The target is UPF0250 protein CMP07_13270 from Gammaproteobacteria.

Target sequence: MNIKLDTEGALEFPCRYPVKAMTHARERALDQVITAIANQGADPDRASVTVRPSRNGRFQSITVEVHAQSRTQLESVYSSLRALDVVVMTL

Starting nanobody, numbered sequentially along the chain: QLQLVESGGGLVQAGGSLRLSCTASGSDYPMGWFRQGPGKEREFVAYIAWSGGSTLYADSVKGRFTISRDNAKNTLYLQMNSLKSEDTAVYYCAADVLTYYYFGGVWGKGTRVTVSS

Co-folded model of the target and the binder:
């Protein structure tokens, strides 16, 4: 994925950005992540979703491309993910 | 810019111990340790909430590794006991904090741990 940066090295918007979160491996973790992103209006791309379980399967990383219109919107996506009990940390 | 600097890696015999440190600016974000062994993907090792009261461990290290933090020193620790050859990896510190320049957290450059049998 090519992410465009301005002359100061910051993200240019609008952009597609790969949002990644480590979660507990719970039944509805992916749905909660997707819903949190969609609630911020950032158009999560379900076809882009990658889920990689940990070796023993208790945790997983979820990566999904989002379409962010602004820095503020992308920040709100990360804040919303961090508020989910299923999310351990964003990456 | 925020940087995370790991230290404490080295060569140790199986059954031995090492203590890793990671210095970060600030103290109000969750942190964790990850590792990447030869030819393997980076994997989760341990997590600690910014308050220091909530911790999580990968099953492969539970009971042998202890994560802790000293918020007064902005330092994250990983105490590694009963080391096994499978623990050989580059260990990375990560902080769940957004910066002006990128999203998805901040990572250190890693510290190498080699466990000889």
């Amino acid at each position: 994925m090519n992410i465009k940066l301005d002359t100061e090295g910051a993200l240019e918007f609008p952009c597609r950005y790969p949002v990644k979160a480590m979660t507990h491996a719970r039944e509805r973790a992916l749905d909660q992540v997707i819903t949190a992103i969609a609630n911020q209006g950032a158009d999560p791309d379900r076809a882009s979703v990658t889920v990689r379980p940990s070796r023993n399967g208790r945790f997983q990383s979820i990566t999904v491309e989002v379409h962010a219109q602004s820095r503020t919107q992308l920040e709100s996506v990360y804040s919303s993910l961090r508020a989910l009990d299923v999310v351990v940390m964003t990456l | 810019q925020l940087q995370l600097v790991e230290s404490g890696g080295g060569l140790v015999q199986a059954g031995g111990s090492l203590r890793l440190s990671c210095t970060a600016s600030g103290s109000d974000y969750p942190m964790g340790w990850f590792r990447q062994g030869p030819g393997k993907e980076r994997e989760f090792v341990a997590y600690i909430a910014w308050s220091g009261g909530s911790t999580l461990y990968a099953d492969s290290v539970k009971g042998r590794f202890t994560i802790s933090r000293d918020n007064a020193k902005n330092t994250l620790y990983l105490q590694m006991n009963s080391l096994k050859s499978e623990d050989t990896a580059v260990y990375y510190c990560a902080a769940d904090v957004l910066t002006y320049y990128y999203f998805g957290g901040v990572w250190g450059k890693g510290t190498r741990v080699t466990v000889s049998s």

All structures here are predictions, and the effect of each change is inferred from the modelled interface rather than measured.

What does Y101S+G104I do, given that the binder's Tyr101 lies against target Gly9 and Ala10, and its Gly104 shares a backbone hydrogen bond with target Leu91?

This candidate is a far poorer predicted binder than the start, which remains the current lead. No reliable complex emerges. Losing the ring or crowding the glycine site could be responsible, but the two changes cannot be separated here.

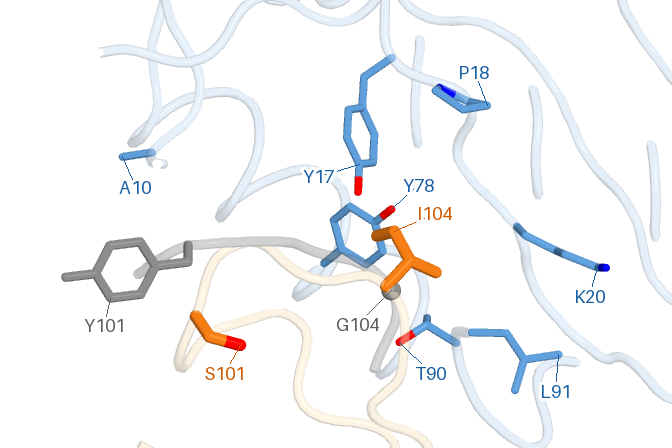
Y101S+G104I is overlaid on the starting pose, with old side chains gray, new ones orange and target residues, including Ala10, Tyr78 and Leu91, blue. The close-ups each come from a single predicted structure, whose polar contacts are dashed; the text counts only contacts that most of the models share.

The binder's Gly105 only grazes target Leu91. How does G105D fare?

It gives a much poorer predicted binder, with no dependable placement on the target. A charged carboxylate may be costly beside a nonpolar leucine.

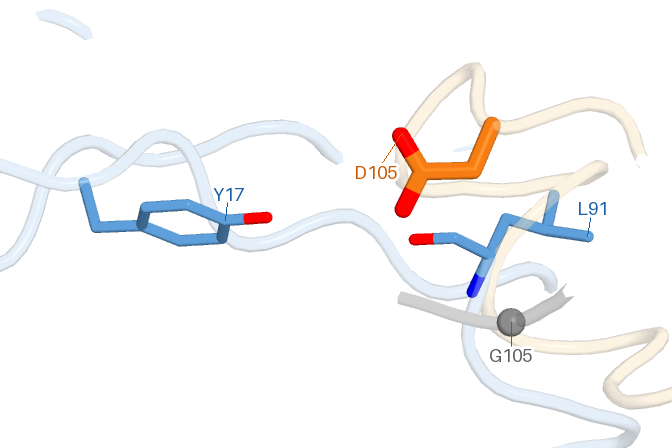
G105D is laid onto the starting pose near target Tyr17 and Leu91.

What happens with G104M alone, at the glycine whose backbone bonds to target Leu91?

The result is a far poorer predicted binder, and its binding geometry is uncertain. The site probably lacks room for a long side chain, or needs a backbone shape that glycine adopts most easily.

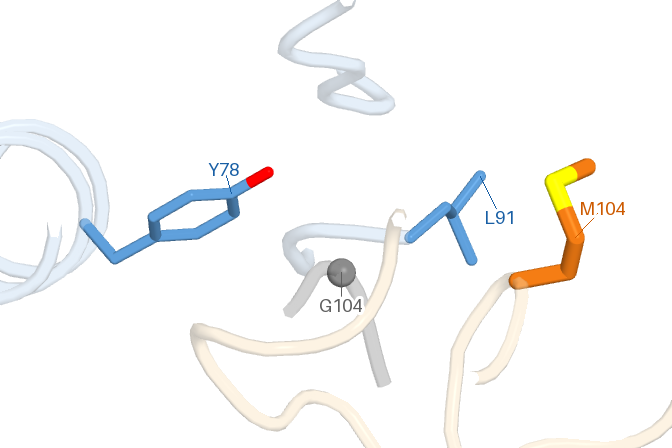
G104M is superimposed on the starting pose beside target Tyr78 and Leu91.

Binder Leu56 rests on target His24, Phe59 and Val88, while binder Tyr100 contacts target Ala10 and Arg71, with a backbone hydrogen bond to the arginine. What follows from L56Y+Y100S?

The pair makes a much poorer predicted binder that finds no convincing fit. Tyrosine may be too bulky at 56, or serine too small at 100.

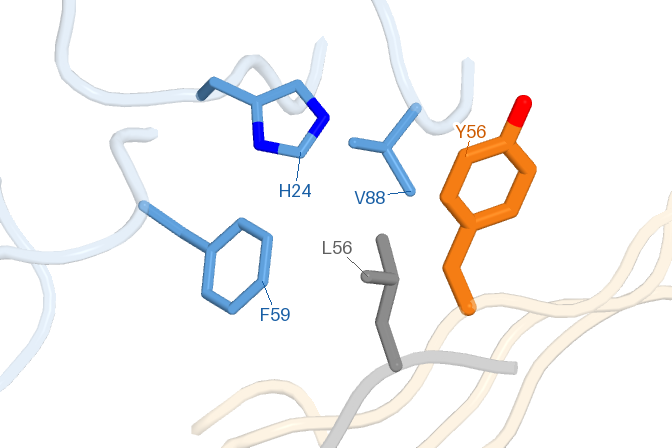
L56Y is shown with target His24, Phe59 and Val88.

How does G105A compare with the current lead, where Gly105 makes only glancing contact with target Leu91?

This is a far better predicted binder and becomes the current lead. Ala105 packs against target Leu91, so its methyl group likely fills a small nonpolar gap without the charge or bulk of aspartate.

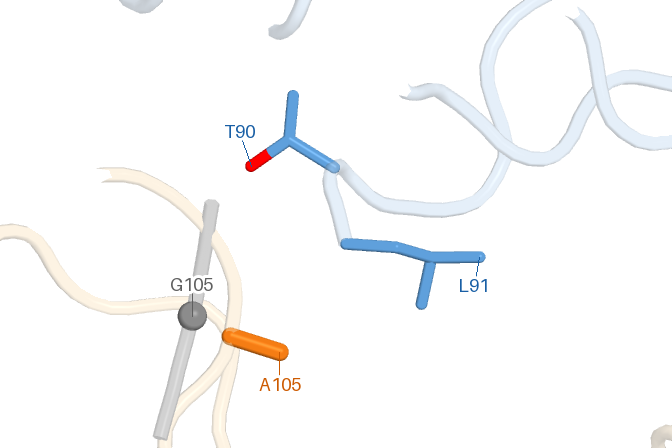
G105A appears beside target Thr90 and Leu91.

With Ala105 carried forward, what comes of Y101L, which replaces the ring lying on target Gly9 and Ala10?

A much poorer predicted binder results. Leu101 only brushes target Glu8, Gly9 and Ala10, although binder Asp59 gains a hydrogen bond to target Asn56. A flat ring probably covers this loop of small residues better than a branched chain can.

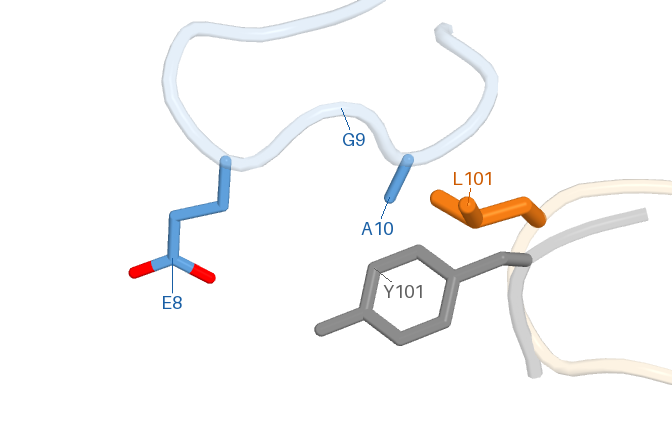
Y101L is drawn with target Glu8, Gly9 and Ala10.

Binder Leu56 touches target His24, Phe59 and Val88. What is the effect of its isomer, in L56I?

The candidate is a far poorer predicted binder. Ile56 keeps target Phe59 and Val88 but loses His24, while binder Asp59 again bonds to target Asn56. Branching closer to the backbone seems to leave part of this patch uncovered.

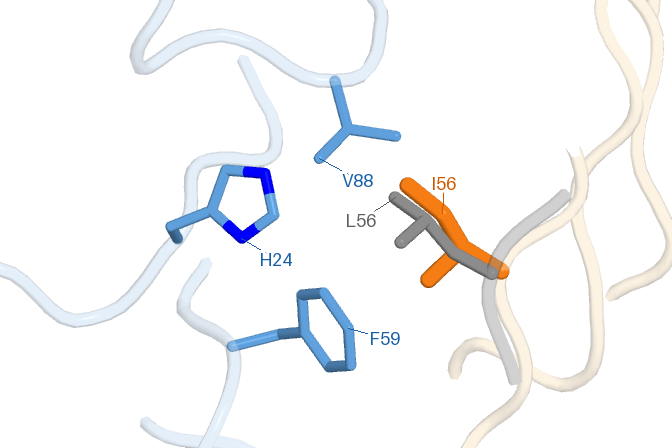
L56I is shown among target His24, Phe59 and Val88.

In the current lead, Gly104 lightly touches target Tyr78 and Leu91. Where does G104F rank?

It is a much poorer predicted binder, without a trustworthy bound arrangement. Together with the methionine result, this suggests that the position cannot take bulk, even near hydrophobic target residues.

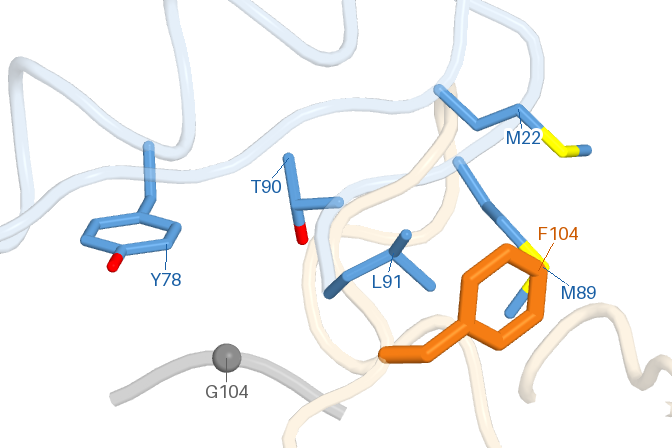
G104F is overlaid on the current lead's pose near target Met22, Tyr78, Met89 and Leu91.

Binder Leu98 leans on Glu75 and Tyr78 in a target helix. What does L98T bring?

Threonine makes a better predicted binder and joins Ala105 in the current lead. Thr98 trades the leucine's packing for a hydrogen bond to target Arg82, and binder Phe103 loses contact with target Arg71. A small hydroxyl side chain plausibly suits this charged stretch of helix.

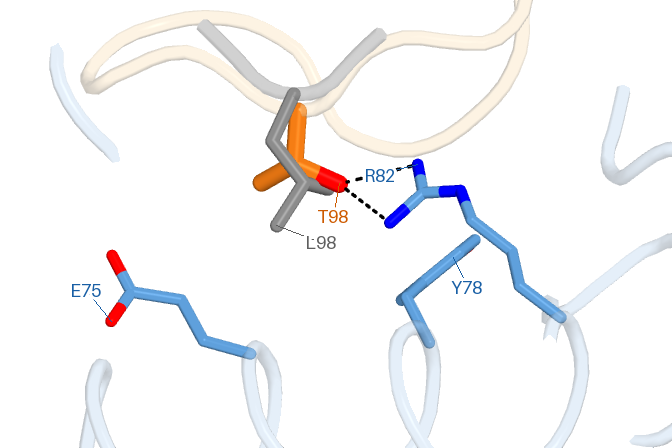
L98T is pictured with target Glu75, Tyr78 and Arg82.

What about Y47S, at a binder tyrosine that covers Val88 and Met89 on a target strand?

This one is a poorer predicted binder. Ser47 scarcely reaches either residue, and target Arg52 loses both its packing with binder Glu41 and a backbone hydrogen bond with binder Arg42. The ring likely helps seat this face of the nanobody.

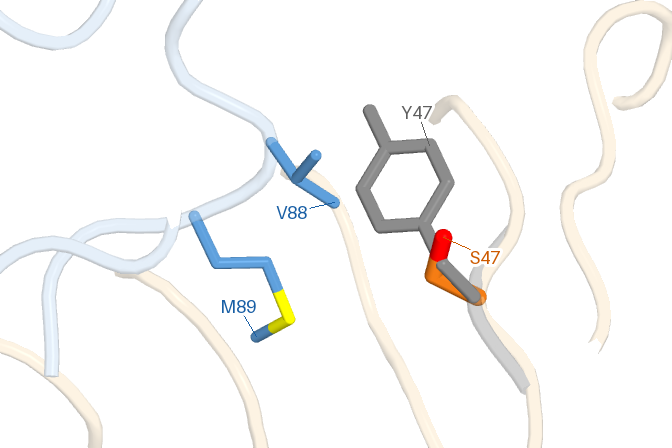
Y47S is shown next to target Val88 and Met89.

Neither Ala49 nor Trp50 of the binder touches the target consistently. How does A49S+W50S turn out?

The candidate is a better predicted binder, and both serines enter the current lead. They form no lasting target contact either, so the contacts do not explain the gain, and neither change can be credited alone.

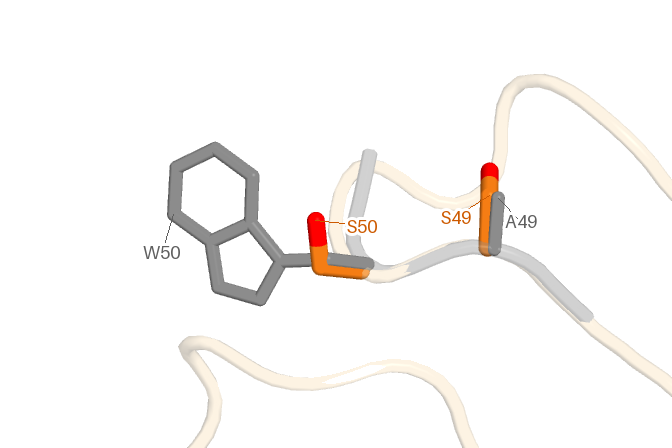
A49S+W50S is shown, with no target residue near enough to draw.

Binder Thr98 hydrogen-bonds to target Arg82, and binder Tyr100 lies against target Ala10 and Arg71. What does T98F+Y100P do?

It yields a far poorer predicted binder. Phe98 packs against target Glu75, Tyr78 and Arg82 without the hydrogen bond, while Pro100 retains only a backbone bond to target Arg71. Binder Asp59, Thr99 and Phe103 gain hydrogen bonds to target Asn56, Arg71 and Tyr17, respectively, and binder Glu41 stops packing against target Arg52. The losses apparently outweigh the gains.

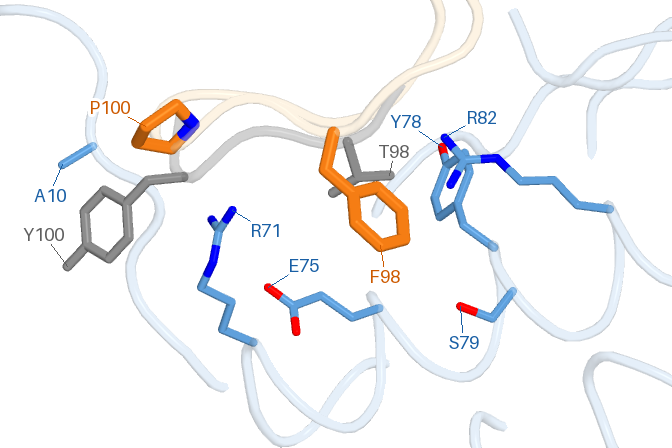
T98F+Y100P appears with target Ala10, Arg71, Glu75, Tyr78 and Arg82.

And T98Y by itself, replacing the threonine that bonds to target Arg82?

Tyrosine gives a poorer predicted binder. It lies along target Glu75, Tyr78 and Arg82, and binder Phe103 gains a backbone bond to target Tyr17, but the threonine's hydrogen bond is gone. As with leucine, packing here seems worth less than a compact polar contact.

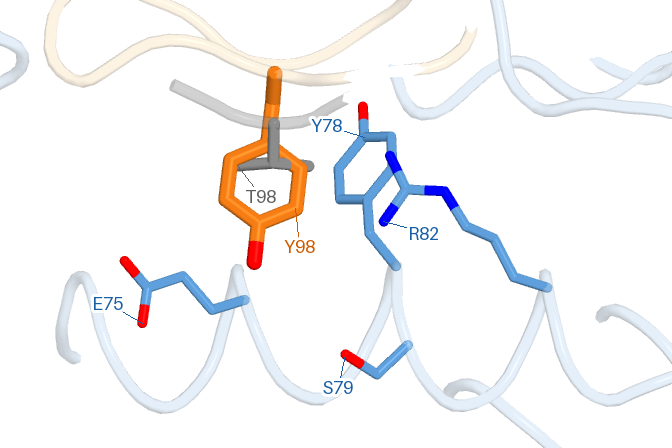
T98Y is drawn beside target Glu75, Tyr78, Ser79 and Arg82.

Binder Val97 just skims target Arg82, whereas binder Tyr100 engages target Ala10 and Arg71. How does V97P+Y100P fare?

The outcome is a much poorer predicted binder whose position on the target is unresolved. Proline restricts the backbone, and two so close together may distort the binding loop.

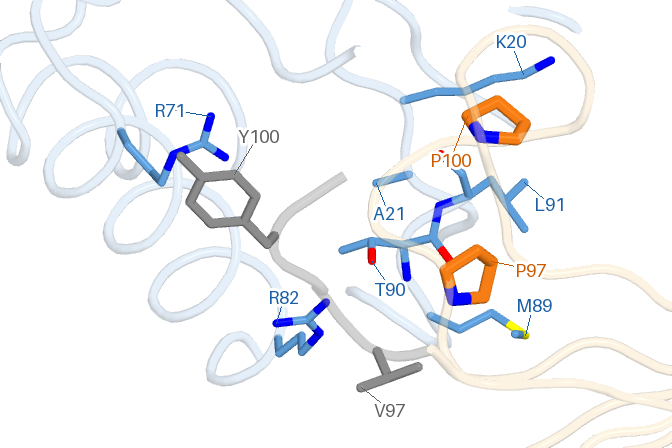
V97P+Y100P is laid onto the current lead's pose near target Arg71, Arg82, Met89 and Leu91.

What if V97P is made alone, at the valine on the fringe of target Arg82?

It is a poorer predicted binder than the current lead. Pro97 forms a backbone hydrogen bond to target Arg82, but binder Thr98 loses its own bond there, and binder Tyr100 no longer packs against target Ala10 and Arg71. The loop probably shifts, and the larger drop for the preceding pair suggests that Y100P adds harm.

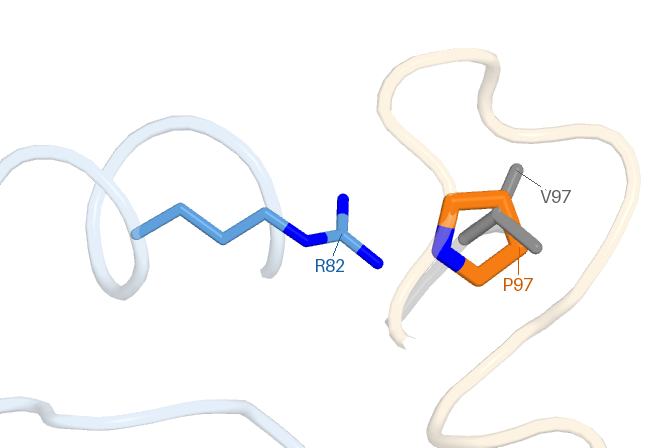
V97P is shown with target Arg82.

Binder Phe103 sits among target Leu11, Tyr17, Leu74, Glu75 and Tyr78. What results from F103V?

Valine makes a poorer predicted binder. It keeps target Tyr17, Leu74 and Tyr78 and adds a backbone bond to Tyr17, but misses Leu11 and Glu75. Binder Thr98 gains contact with target Glu75, while target Arg71 gains a backbone bond with binder Thr99 and loses packing with binder Tyr100. Valine is likely too short to fill this largely hydrophobic pocket.

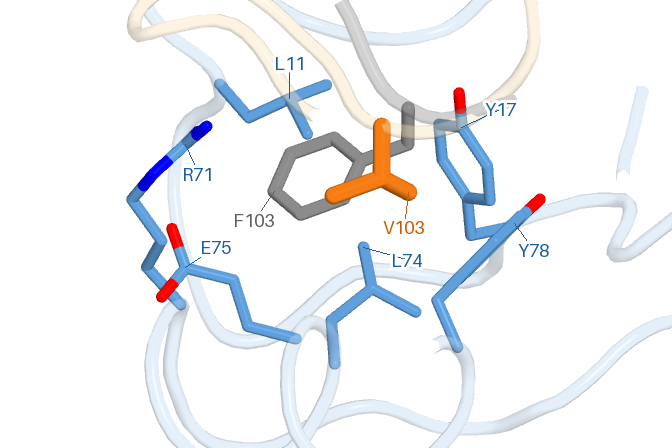
F103V is pictured among target Leu11, Tyr17, Arg71, Leu74, Glu75 and Tyr78.

Binder Ala105 rests against target Leu91. How does A105M compare?

This candidate is a far poorer predicted binder, and no credible complex is obtained. With alanine ahead of glycine, aspartate and methionine, the space appears to suit about one methyl group.

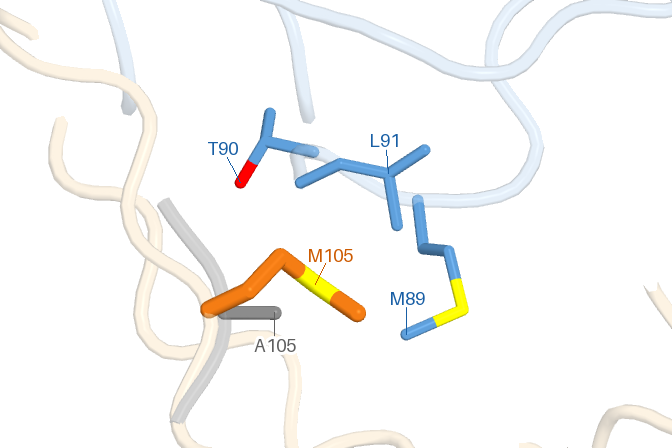
A105M is superimposed on the current lead's pose by target Met89, Thr90 and Leu91.

What happens with Y101F, at the binder tyrosine lying over target Gly9 and Ala10?

It is a comparable predicted binder, and the current lead keeps its tyrosine. Phe101 makes the same contacts. Set beside the leucine result, this suggests that the ring matters and the hydroxyl adds little.

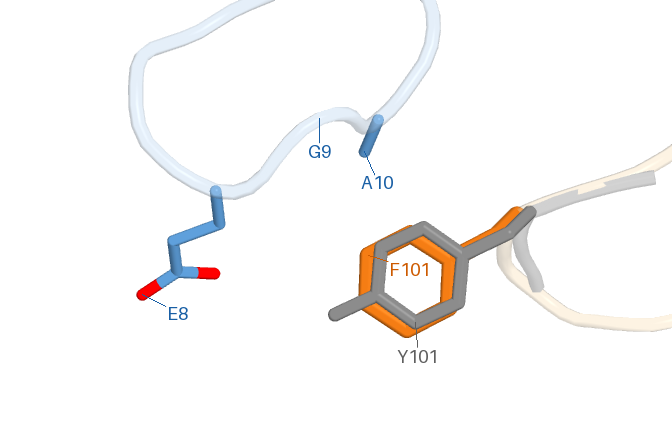
Y101F appears alongside target Glu8, Gly9 and Ala10.

The best design overall carries A49S+W50S+L98T+G105A and is a far better predicted binder than the start, with a confidently modelled interface.

Its sequence is: QLQLVESGGGLVQAGGSLRLSCTASGSDYPMGWFRQGPGKEREFVAYISSSGGSTLYADSVKGRFTISRDNAKNTLYLQMNSLKSEDTAVYYCAADVTTYYYFGAVWGKGTRVTVSS

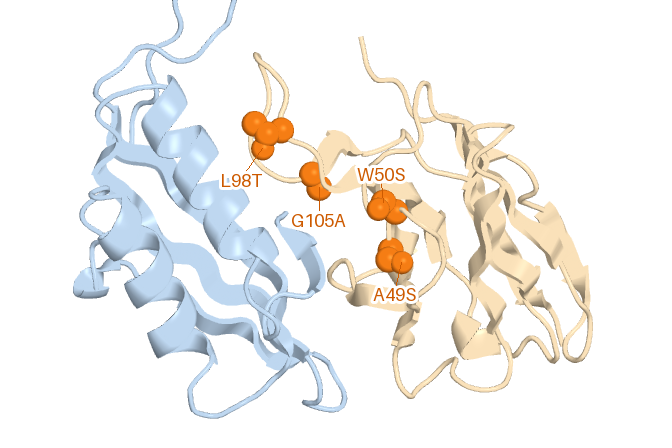
The whole final complex shows the target in pale blue and the binder in pale orange, with side chains that differ from the start as orange spheres.

Against this target, the predictions favor a binder loop that combines aromatic rings with small residues. Phe103 fills the pocket around target Tyr17, Leu74 and Tyr78, and tyrosine or phenylalanine at 101 covers target Gly9 and Ala10. Binder Tyr100, changed only in pairs, spans target Ala10 and Arg71. The preferred small residues are threonine at 98, bonding to target Arg82, and glycine at 104 and alanine at 105, beside target Leu91. Outside that loop, the predictions favor binder Tyr47 and Leu56 around target Val88, and the serine pair at 49 and 50 for reasons that remain unclear.

Other modelled contacts go untested. Binder Phe34, Phe44 and Trp107 together cover target Met22, Phe59, Met89 and Leu91, while binder Glu41, Glu43, Asp59 and Asp96 form salt bridges with target Arg52, Arg55, Arg58 and Arg82, respectively.

In the binder, the predictions argue against bulk at 104, a long or acidic side chain at 105, large side chains at 98, isoleucine at 56, proline at 97 and probably 100, and giving up the rings at 47, 101 and 103.